User: The target is the flagellar protein FliS, from the Bacteroidota/Chlorobiota group.

Target sequence: MYALRQQSADSDVAVMPSPVQTAATNRYRKEDSINLTPVQVIGRLYDVAILAIKKDDQDLARRAINELISALNFEYQEVSLGLFRLYDYCKTCLREGKKDEALNVLTELRGAWAEAFKL

Starting nanobody, numbered sequentially: QVQLVESGGGLVQAGGSLRLSCAASGSIRIIKEMGWYRQAPGKQRELVAAIKIFGGIKYADSVKGRFTLSRDNAKNTVYLQMNSLKPEDTAVYYCNVRSRGEYWGQGTQVTVSS

A model of the two together, with the target as the first chain:
Amino acid sequence: MYALRQQSADSDVAVMPSPVQTAATNRYRKEDSINLTPVQVIGRLYDVAILAIKKDDQDLARRAINELISALNFEYQEVSLGLFRLYDYCKTCLREGKKDEALNVLTELRGAWAEAFKL
Amino acid sequence: QVQLVESGGGLVQAGGSLRLSCAASGSIRIIKEMGWYRQAPGKQRELVAAIKIFGGIKYADSVKGRFTLSRDNAKNTVYLQMNSLKPEDTAVYYCNVRSRGEYWGQGTQVTVSS
């Protein structure tokens, strides 16, 4: 993800977002006939996590949340650390059986993502 | 259900510095935006600086380069470092939090004397 600049190639790090990590988003970039932008990939990851929680698929939910975490760019700490804390909280909620709380957080973040990028 | 605790205001000579603090507590799940507005006597309240959950930090043109907004991610707290203060910075400074609702602090007076 773009949050891994310090561990990744560190080419000219685009502010927002640098090229999304190929491994982190590769399976989502080529959907049938449509290529997704990095913004759309993040939105899709929220949708995957939310649906997985609704279906009690904890493995998929955790993987989607981990992909959201791996997509963070910690060069922008004012944003990335806050988001990391919320994602980590969601994983804790899932471990503790508090799926409604994890769902509420992710749904609210999805809405805020859409608002911020006018999706 | 959301409480904002402001501190750090006061009286300072021109050219001096102050650091404002605002801590948000209560029933907060997601903070979409948090920052500071100010209102001088006889003027409308204006944005000073704000940090947005997916955006960067926005500053009023009149404070760019002099004020720095930062956040303690663990404590839902923002700090406004105000350097090179001018008499025209004199105002009541209000903490503002946007979440599901919008919340305002009680305000803290900043007075910059010449």
């Amino acid at each position: 993800m773009y949050a891994l600049r310090q561990q990744s190639a560190d080419s000219d790090v685009a502010v927002m977002p640098s090229p999304v990590q190929t491994a982190a988003t590769n399976r989502y970039r080529k959907e049938d006939s449509i290529n997704l932008t990095p913004v759309q990939v993040i939105g899709r990851l929220y949708d995957v996590a939310i649906l997985a929680i609704k279906k009690d698929d904890q493995d998929l939910a955790r993987r989607a949340i981990n992909e959201l975490i791996s997509a963070l760019n910690f060069e922008y700490q004012e944003v990335s650390l806050g988001l990391f804390r919320l994602y980590d909280y969601c994983k804790t909620c899932l471990r503790e059986g508090k799926k409604d709380e994890a769902l509420n957080v992710l749904t609210e973040l999805r809405g805020a993502w859409a608002e911020a990028f006018k999706l | 259900q959301v409480q904002l605790v402001e501190s750090g205001g006061g009286l300072v000579q021109a050219g001096g510095s102050l650091r404002l603090s605002c801590a948000a507590s209560g029933s907060i799940r997601i903070i979409k935006e948090m920052g500071w507005y100010r209102q001088a006597p006889g003027k409308q309240r204006e944005l000073v600086a704000a940090i947005k959950i997916f955006g960067g930090i926005k500053y009023a043109d009149s404070v760019k380069g002099r004020f720095t907004l930062s956040r303690d991610n663990a404590k839902n707290t923002v700090y406004l470092q105000m350097n090179s203060l001018k008499p025209e910075d004199t105002a009541v400074y209000y903490c503002n939090v946007r979440s599901r609702g919008e919340y305002w602090g009680q305000g803290t007076q900043v007075t910059v004397s010449s």

Advisor: All structures and binding effects here come from computation, not measurement.

User: What's the likely effect of R29S in the binder's CDR1?

Advisor: Likely a loss in predicted binding. R29 forms a salt bridge with target E101 and lies against target V105. Serine, short and uncharged, keeps no steady contact, and the pose shifts. The starting design stays.

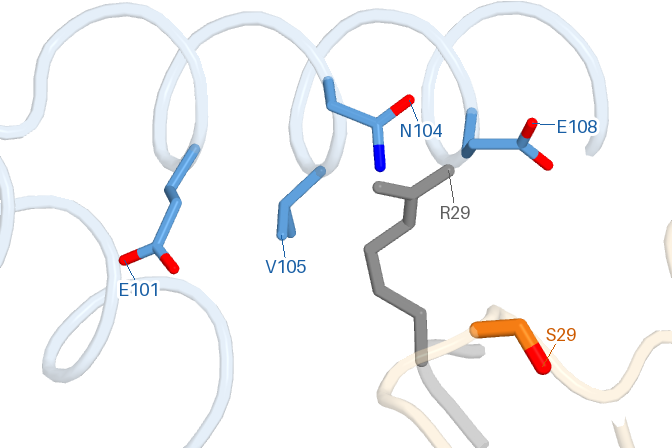
R29S near target E101, N104, V105 and E108, with the old side chain gray, the new one orange and target residues blue. Dashes in these pictures mark polar contacts in a single prediction; the text goes by what most predictions agree on, which may be fewer bonds.

User: What's the verdict on R29N?

Advisor: Unfavourable, with weaker predicted binding. The binder cannot be placed reliably, so its contacts are unknown. Asparagine, like serine, lacks the reach and charge that R29 offers target E101, which may be why. R29 stays.

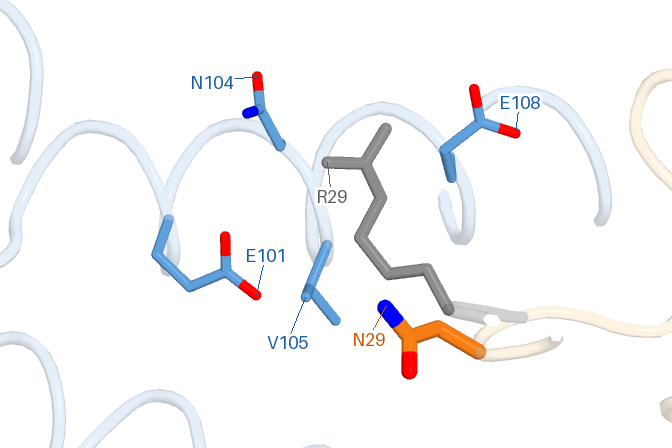
R29N near target E101, V105 and E108.

User: What happens to binding when the binder carries I28T?

Advisor: Predicted binding probably stays level. Neither isoleucine nor threonine at this CDR1 position holds a steady contact with the target. The starting design remains the best design so far.

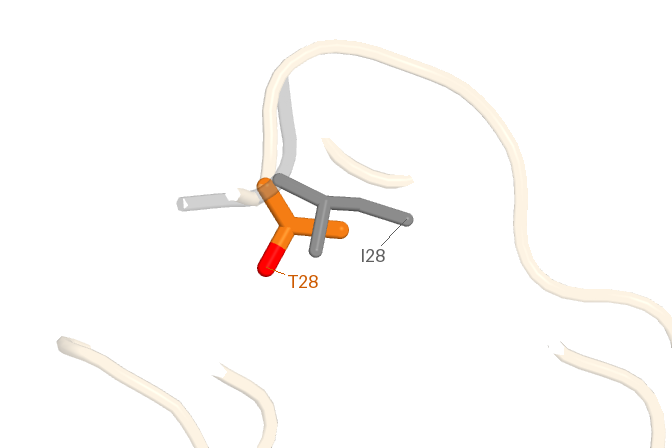
I28T, with no target residue close enough to draw.

User: What's the likely effect of R29S with I30L?

Advisor: Likely a drop in predicted binding, and no dependable pose emerges. In the starting design, R29 pairs with target E101, while I30 sits against target L86, V105, E108 and L109. R29S is unfavourable alone, so this says little about leucine. Neither change is kept.

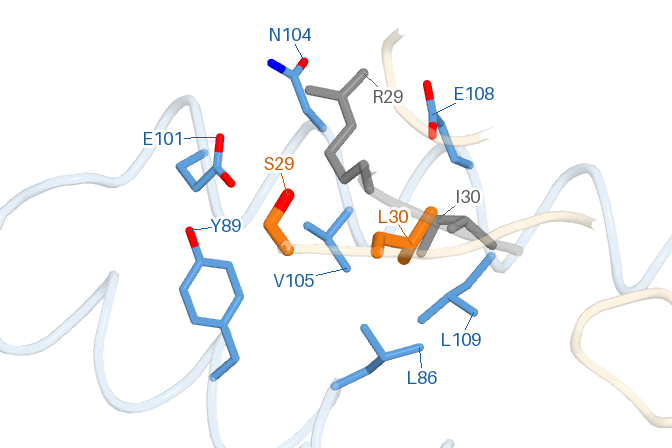
R29S and I30L near target L86, Y89, E101, V105, E108 and L109.

User: What's the verdict on K52N, in CDR2?

Advisor: Favourable: predicted binding improves. K52 only grazes target V79, and N52 only grazes target A116. The pose shifts, bringing binder K32 against target A112 and taking binder I30 off target L109. The benefit may come from this reseating, since asparagine itself touches so little. This becomes the best design so far.

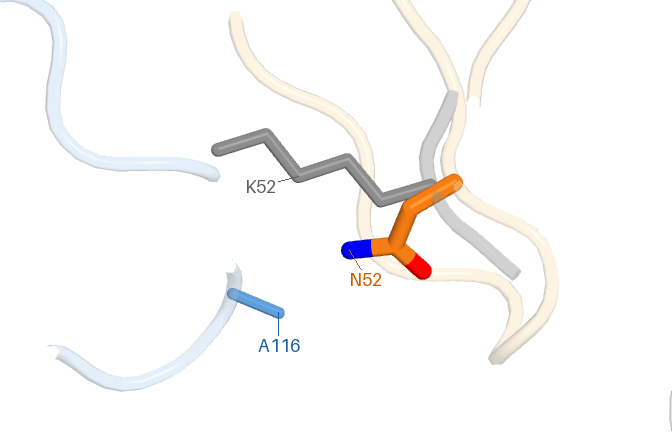
K52N near target A116, with the old binder laid onto the new pose.

User: What happens to binding with I30L and K58R added?

Advisor: Binding is predicted to improve. L30 keeps isoleucine's contacts with target L86 and E108 but trades V105 for L109, a plausible fit for a branched hydrocarbon side chain. Position 58, in CDR2, has no steady contact before or after. Binder K32 also gains a salt bridge with target E108. Neither change can be credited separately, and both carry forward with K52N.

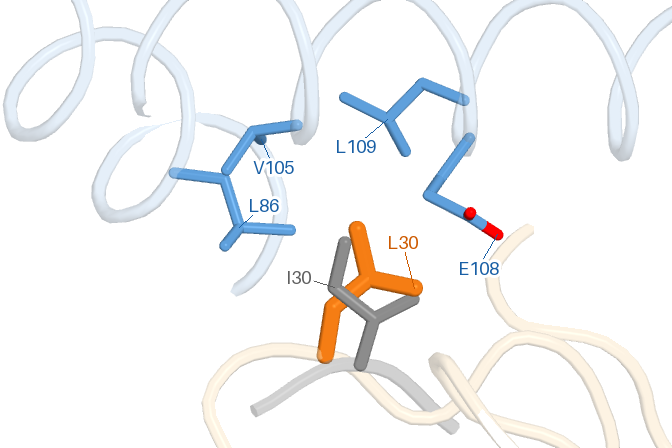
I30L among target L86, V105, E108 and L109.

User: What's the likely effect of R29S with G56L?

Advisor: Likely a large loss in modelled binding. In the best design so far, R29 rests against target L86 and Y89, and serine gives that up. L56, in CDR2, reaches target F117 where glycine had no steady contact, but binder K32 leaves target A112. R29S is a suspect, given its earlier result, though G56L may contribute. Both are dropped.

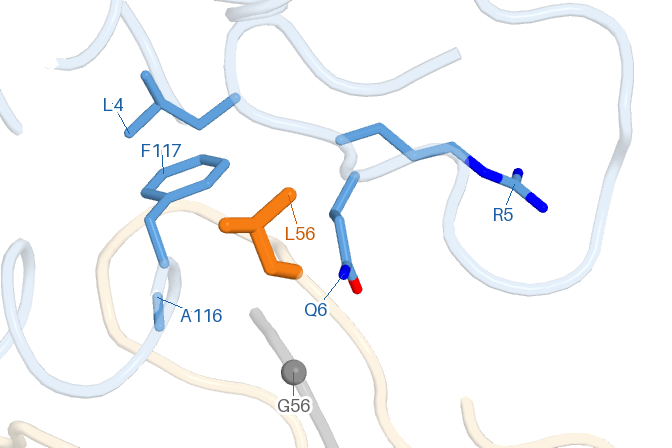
G56L near target L4, A116 and F117.

User: What's the verdict on R29W?

Advisor: Strongly unfavourable, with much weaker predicted binding. Tryptophan lies against target V105 instead of L86 and Y89, and binder framework residue N73 gains a hydrogen bond to target E78. A bulky, rigid ring appears to be a poor substitute for arginine's long, flexible chain. R29 stays.

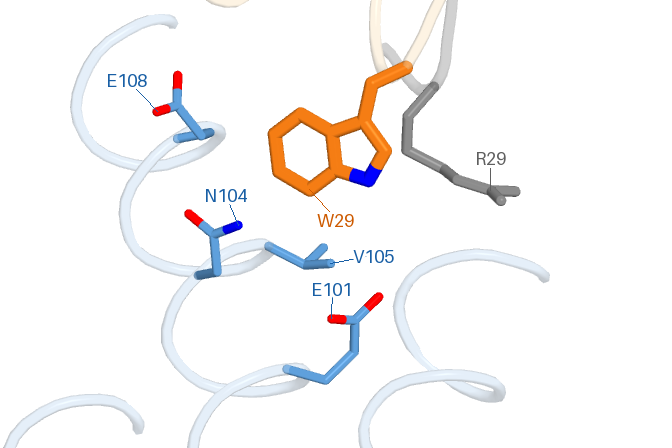
R29W near target E101, V105 and E108, with the old binder laid onto the new pose.

User: What happens to binding with R29K and I53T?

Advisor: Binding is expected to deteriorate sharply. K29 keeps target Y89 and forms a salt bridge with E101, but loses L86. In CDR2, I53 lightly touches target V79, L83, L86, L109 and A112, and threonine no longer reaches L86. Binder R100 gains contact with target E108, yet binder L30 leaves target L86, and binder K32 loses target A112 and its salt bridge with E108. Either change could be responsible, and neither is kept.

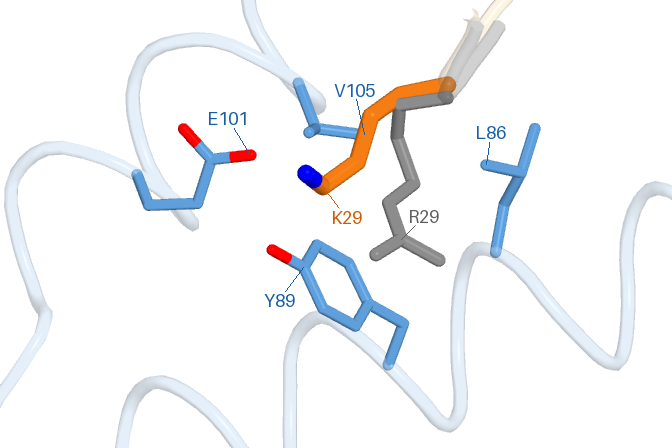
R29K near target L86, Y89, E101 and V105.

User: What's the likely effect of R29W with R98K?

Advisor: Likely a steep drop in computed binding. W29 contacts target Y89 and V105 but not L86. In CDR3, R98 forms a salt bridge with target E115, whereas lysine has no steady contact despite its similar charge. The pose shifts, and binder L30 leaves target L109. R29W alone is already very costly, so the share due to R98K is unclear. Both are discarded.

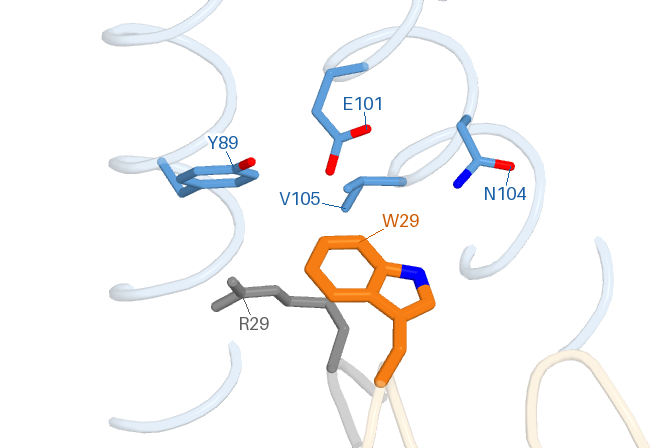
R29W near target Y89, E101 and V105, with the old binder laid onto the new pose.

User: What's the verdict on G55Y, in CDR2?

Advisor: Very unfavourable, with far weaker predicted binding. Glycine just brushes target V79, while tyrosine presses against target E78 and V79. The added contact doesn't explain the loss. Perhaps the loop needs glycine's backbone freedom or small size. G55 stays.

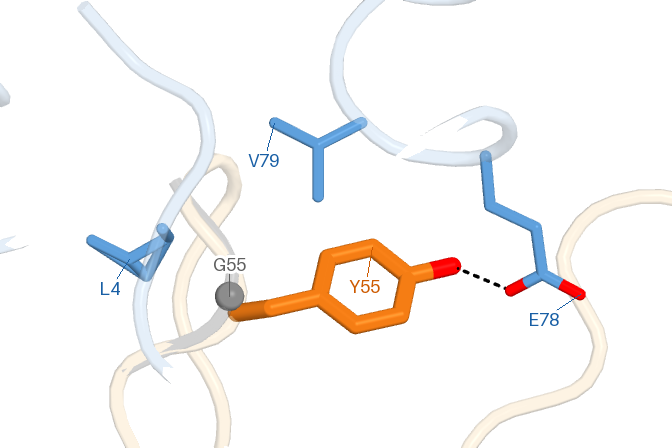
G55Y near target L4, E78 and V79, with the old binder laid onto the new pose.

User: What happens to binding with F54M?

Advisor: Binding is predicted to fall a long way. F54, in CDR2, nestles against target L83, L109, A112 and W113, and with methionine there is no reliable pose. Methionine is also hydrophobic, so this patch may need the broad, rigid face of an aromatic ring. F54 stays.

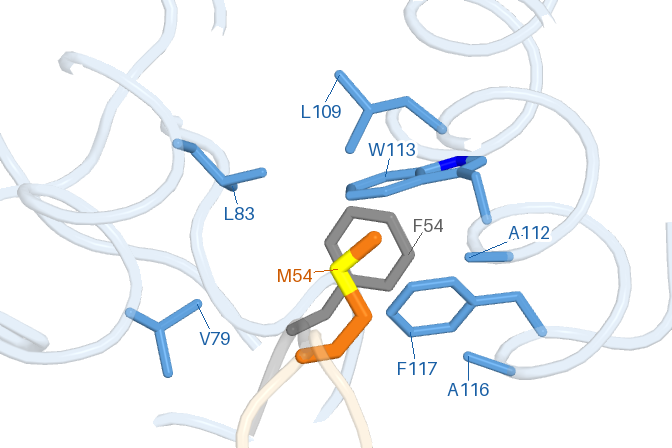
F54M near target L83, L109, A112 and W113.

User: What's the likely effect of F54R with R98N?

Advisor: Likely a major loss in predicted binding, again without a trustworthy pose. F54R puts a charge where the ring meets the hydrophobic patch around target L83 and W113, and R98N removes the charge that pairs with target E115. Either could plausibly do the damage. Neither is kept.

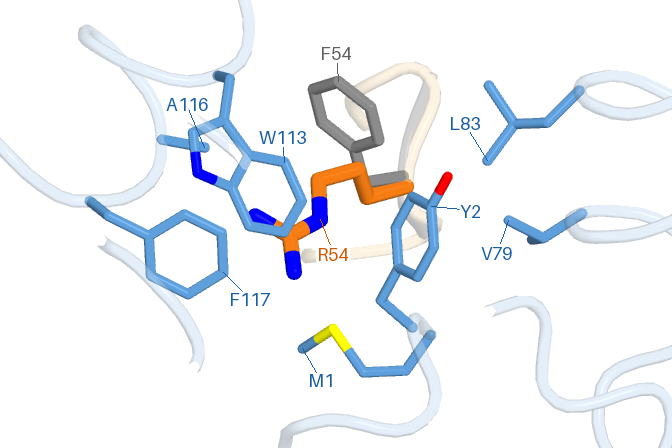
F54R near target V79, L83, W113 and A116, with the variant laid onto the earlier design's pose.

User: What's the verdict on I53S?

Advisor: Strongly unfavourable, with much weaker modelled binding. Serine keeps faint contact with target V79 and A112 but loses isoleucine's light touch on L83, L86 and L109. Binder L30 also leaves target L86, and binder K32 loses target A112 and its salt bridge with E108. The same losses appear in the design carrying I53T, suggesting that isoleucine's hydrophobic bulk helps seat CDR1. I53 stays.

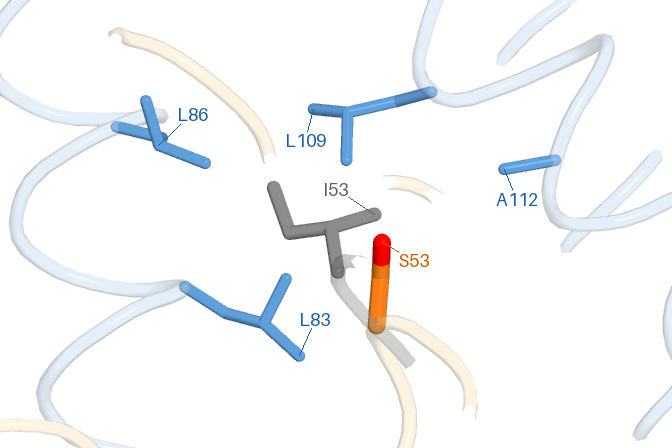
I53S near target L83, L86, L109 and A112.

User: What happens to binding with I28T on the best design so far?

Advisor: Binding is expected to improve. Position 28 still has no steady target contact with either side chain, but binder L30 now also meets target V105. The effect seems indirect, perhaps a small adjustment of CDR1. It also appears to depend on the surrounding sequence, since the same change is neutral in the starting design. I28T is kept.

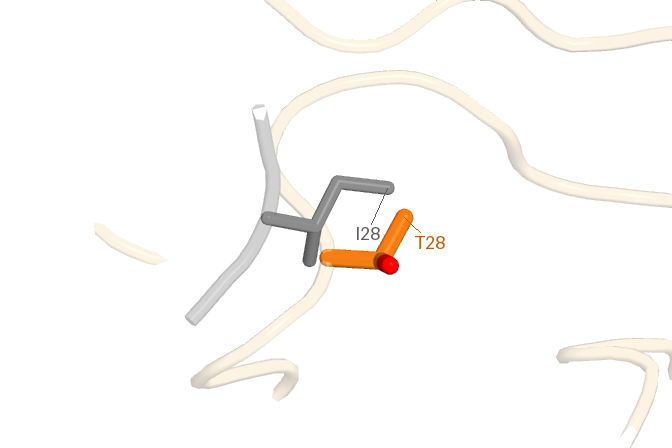
I28T, with no target residue near enough to be shown.

User: What's the likely effect of L30Y with N52L?

Advisor: Likely a large loss in computed binding, with the pose left uncertain. Beforehand, L30 fits against target L86, V105, E108 and L109, and N52 skims target A116. Tyrosine may be too large for that spot, or leucine may disturb CDR2, but the two effects can't be separated. Both are dropped.

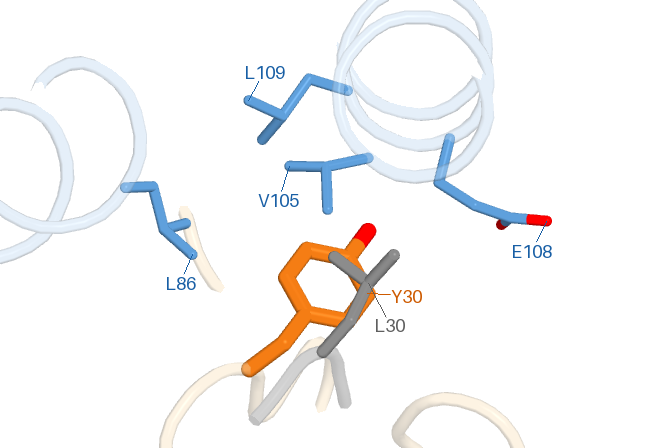
L30Y near target L86, V105, E108 and L109.

User: What's the verdict on R100N, in CDR3?

Advisor: Highly unfavourable, with much weaker predicted binding. R100 forms a salt bridge with target E101 and a hydrogen bond to target N104. Asparagine loses both and only grazes target E108, while binder R29 slips off target L86. Arginine's length and charge both seem useful here, so it stays.

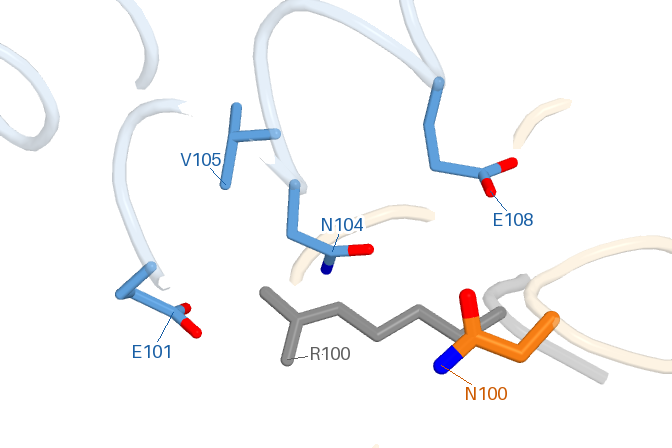
R100N near target E101, N104, V105 and E108.

User: Which design is best overall?

Advisor: The one carrying I28T, I30L, K52N and K58R. It is predicted to bind far better than the starting design, and its modelled interface is confident.

Final sequence: QVQLVESGGGLVQAGGSLRLSCAASGSTRLIKEMGWYRQAPGKQRELVAAINIFGGIRYADSVKGRFTLSRDNAKNTVYLQMNSLKPEDTAVYYCNVRSRGEYWGQGTQVTVSS

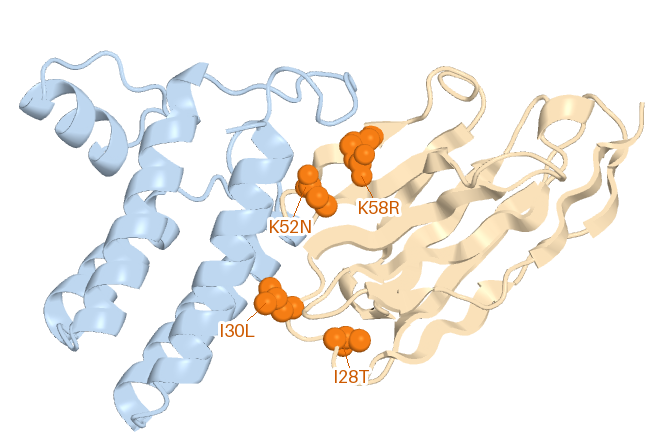
The whole final complex, with the target pale blue, the binder pale orange and side chains that differ from the start as orange spheres.

User: What does this target want from a binder?

Advisor: The predictions favour hydrophobic side chains on its helical surface, with positive charges meeting the nearby glutamates. Binder F54 sets an aromatic ring against target L83, A112 and W113. Binder I53 adds branched hydrophobic bulk against target L83 and L109, and binder L30 does so against target L86, V105, E108 and L109.

Around these, binder K32 pairs with target E108, binder R98 with target E115, and binder R100 with target E101 and N104. Binder R29 rests on target L86 and Y89, and no replacement tried does as well. T28 and N52 are favoured despite little direct contact, while R58's own contribution is unknown.

The predictions argue against serine, asparagine or tryptophan at binder position 29, a small polar residue at 53, losing the ring at 54, tyrosine at 55 and asparagine at 100. The case against tyrosine at 30, leucine at 52 or 56, or replacing R98 is less certain, because those changes appear only alongside others.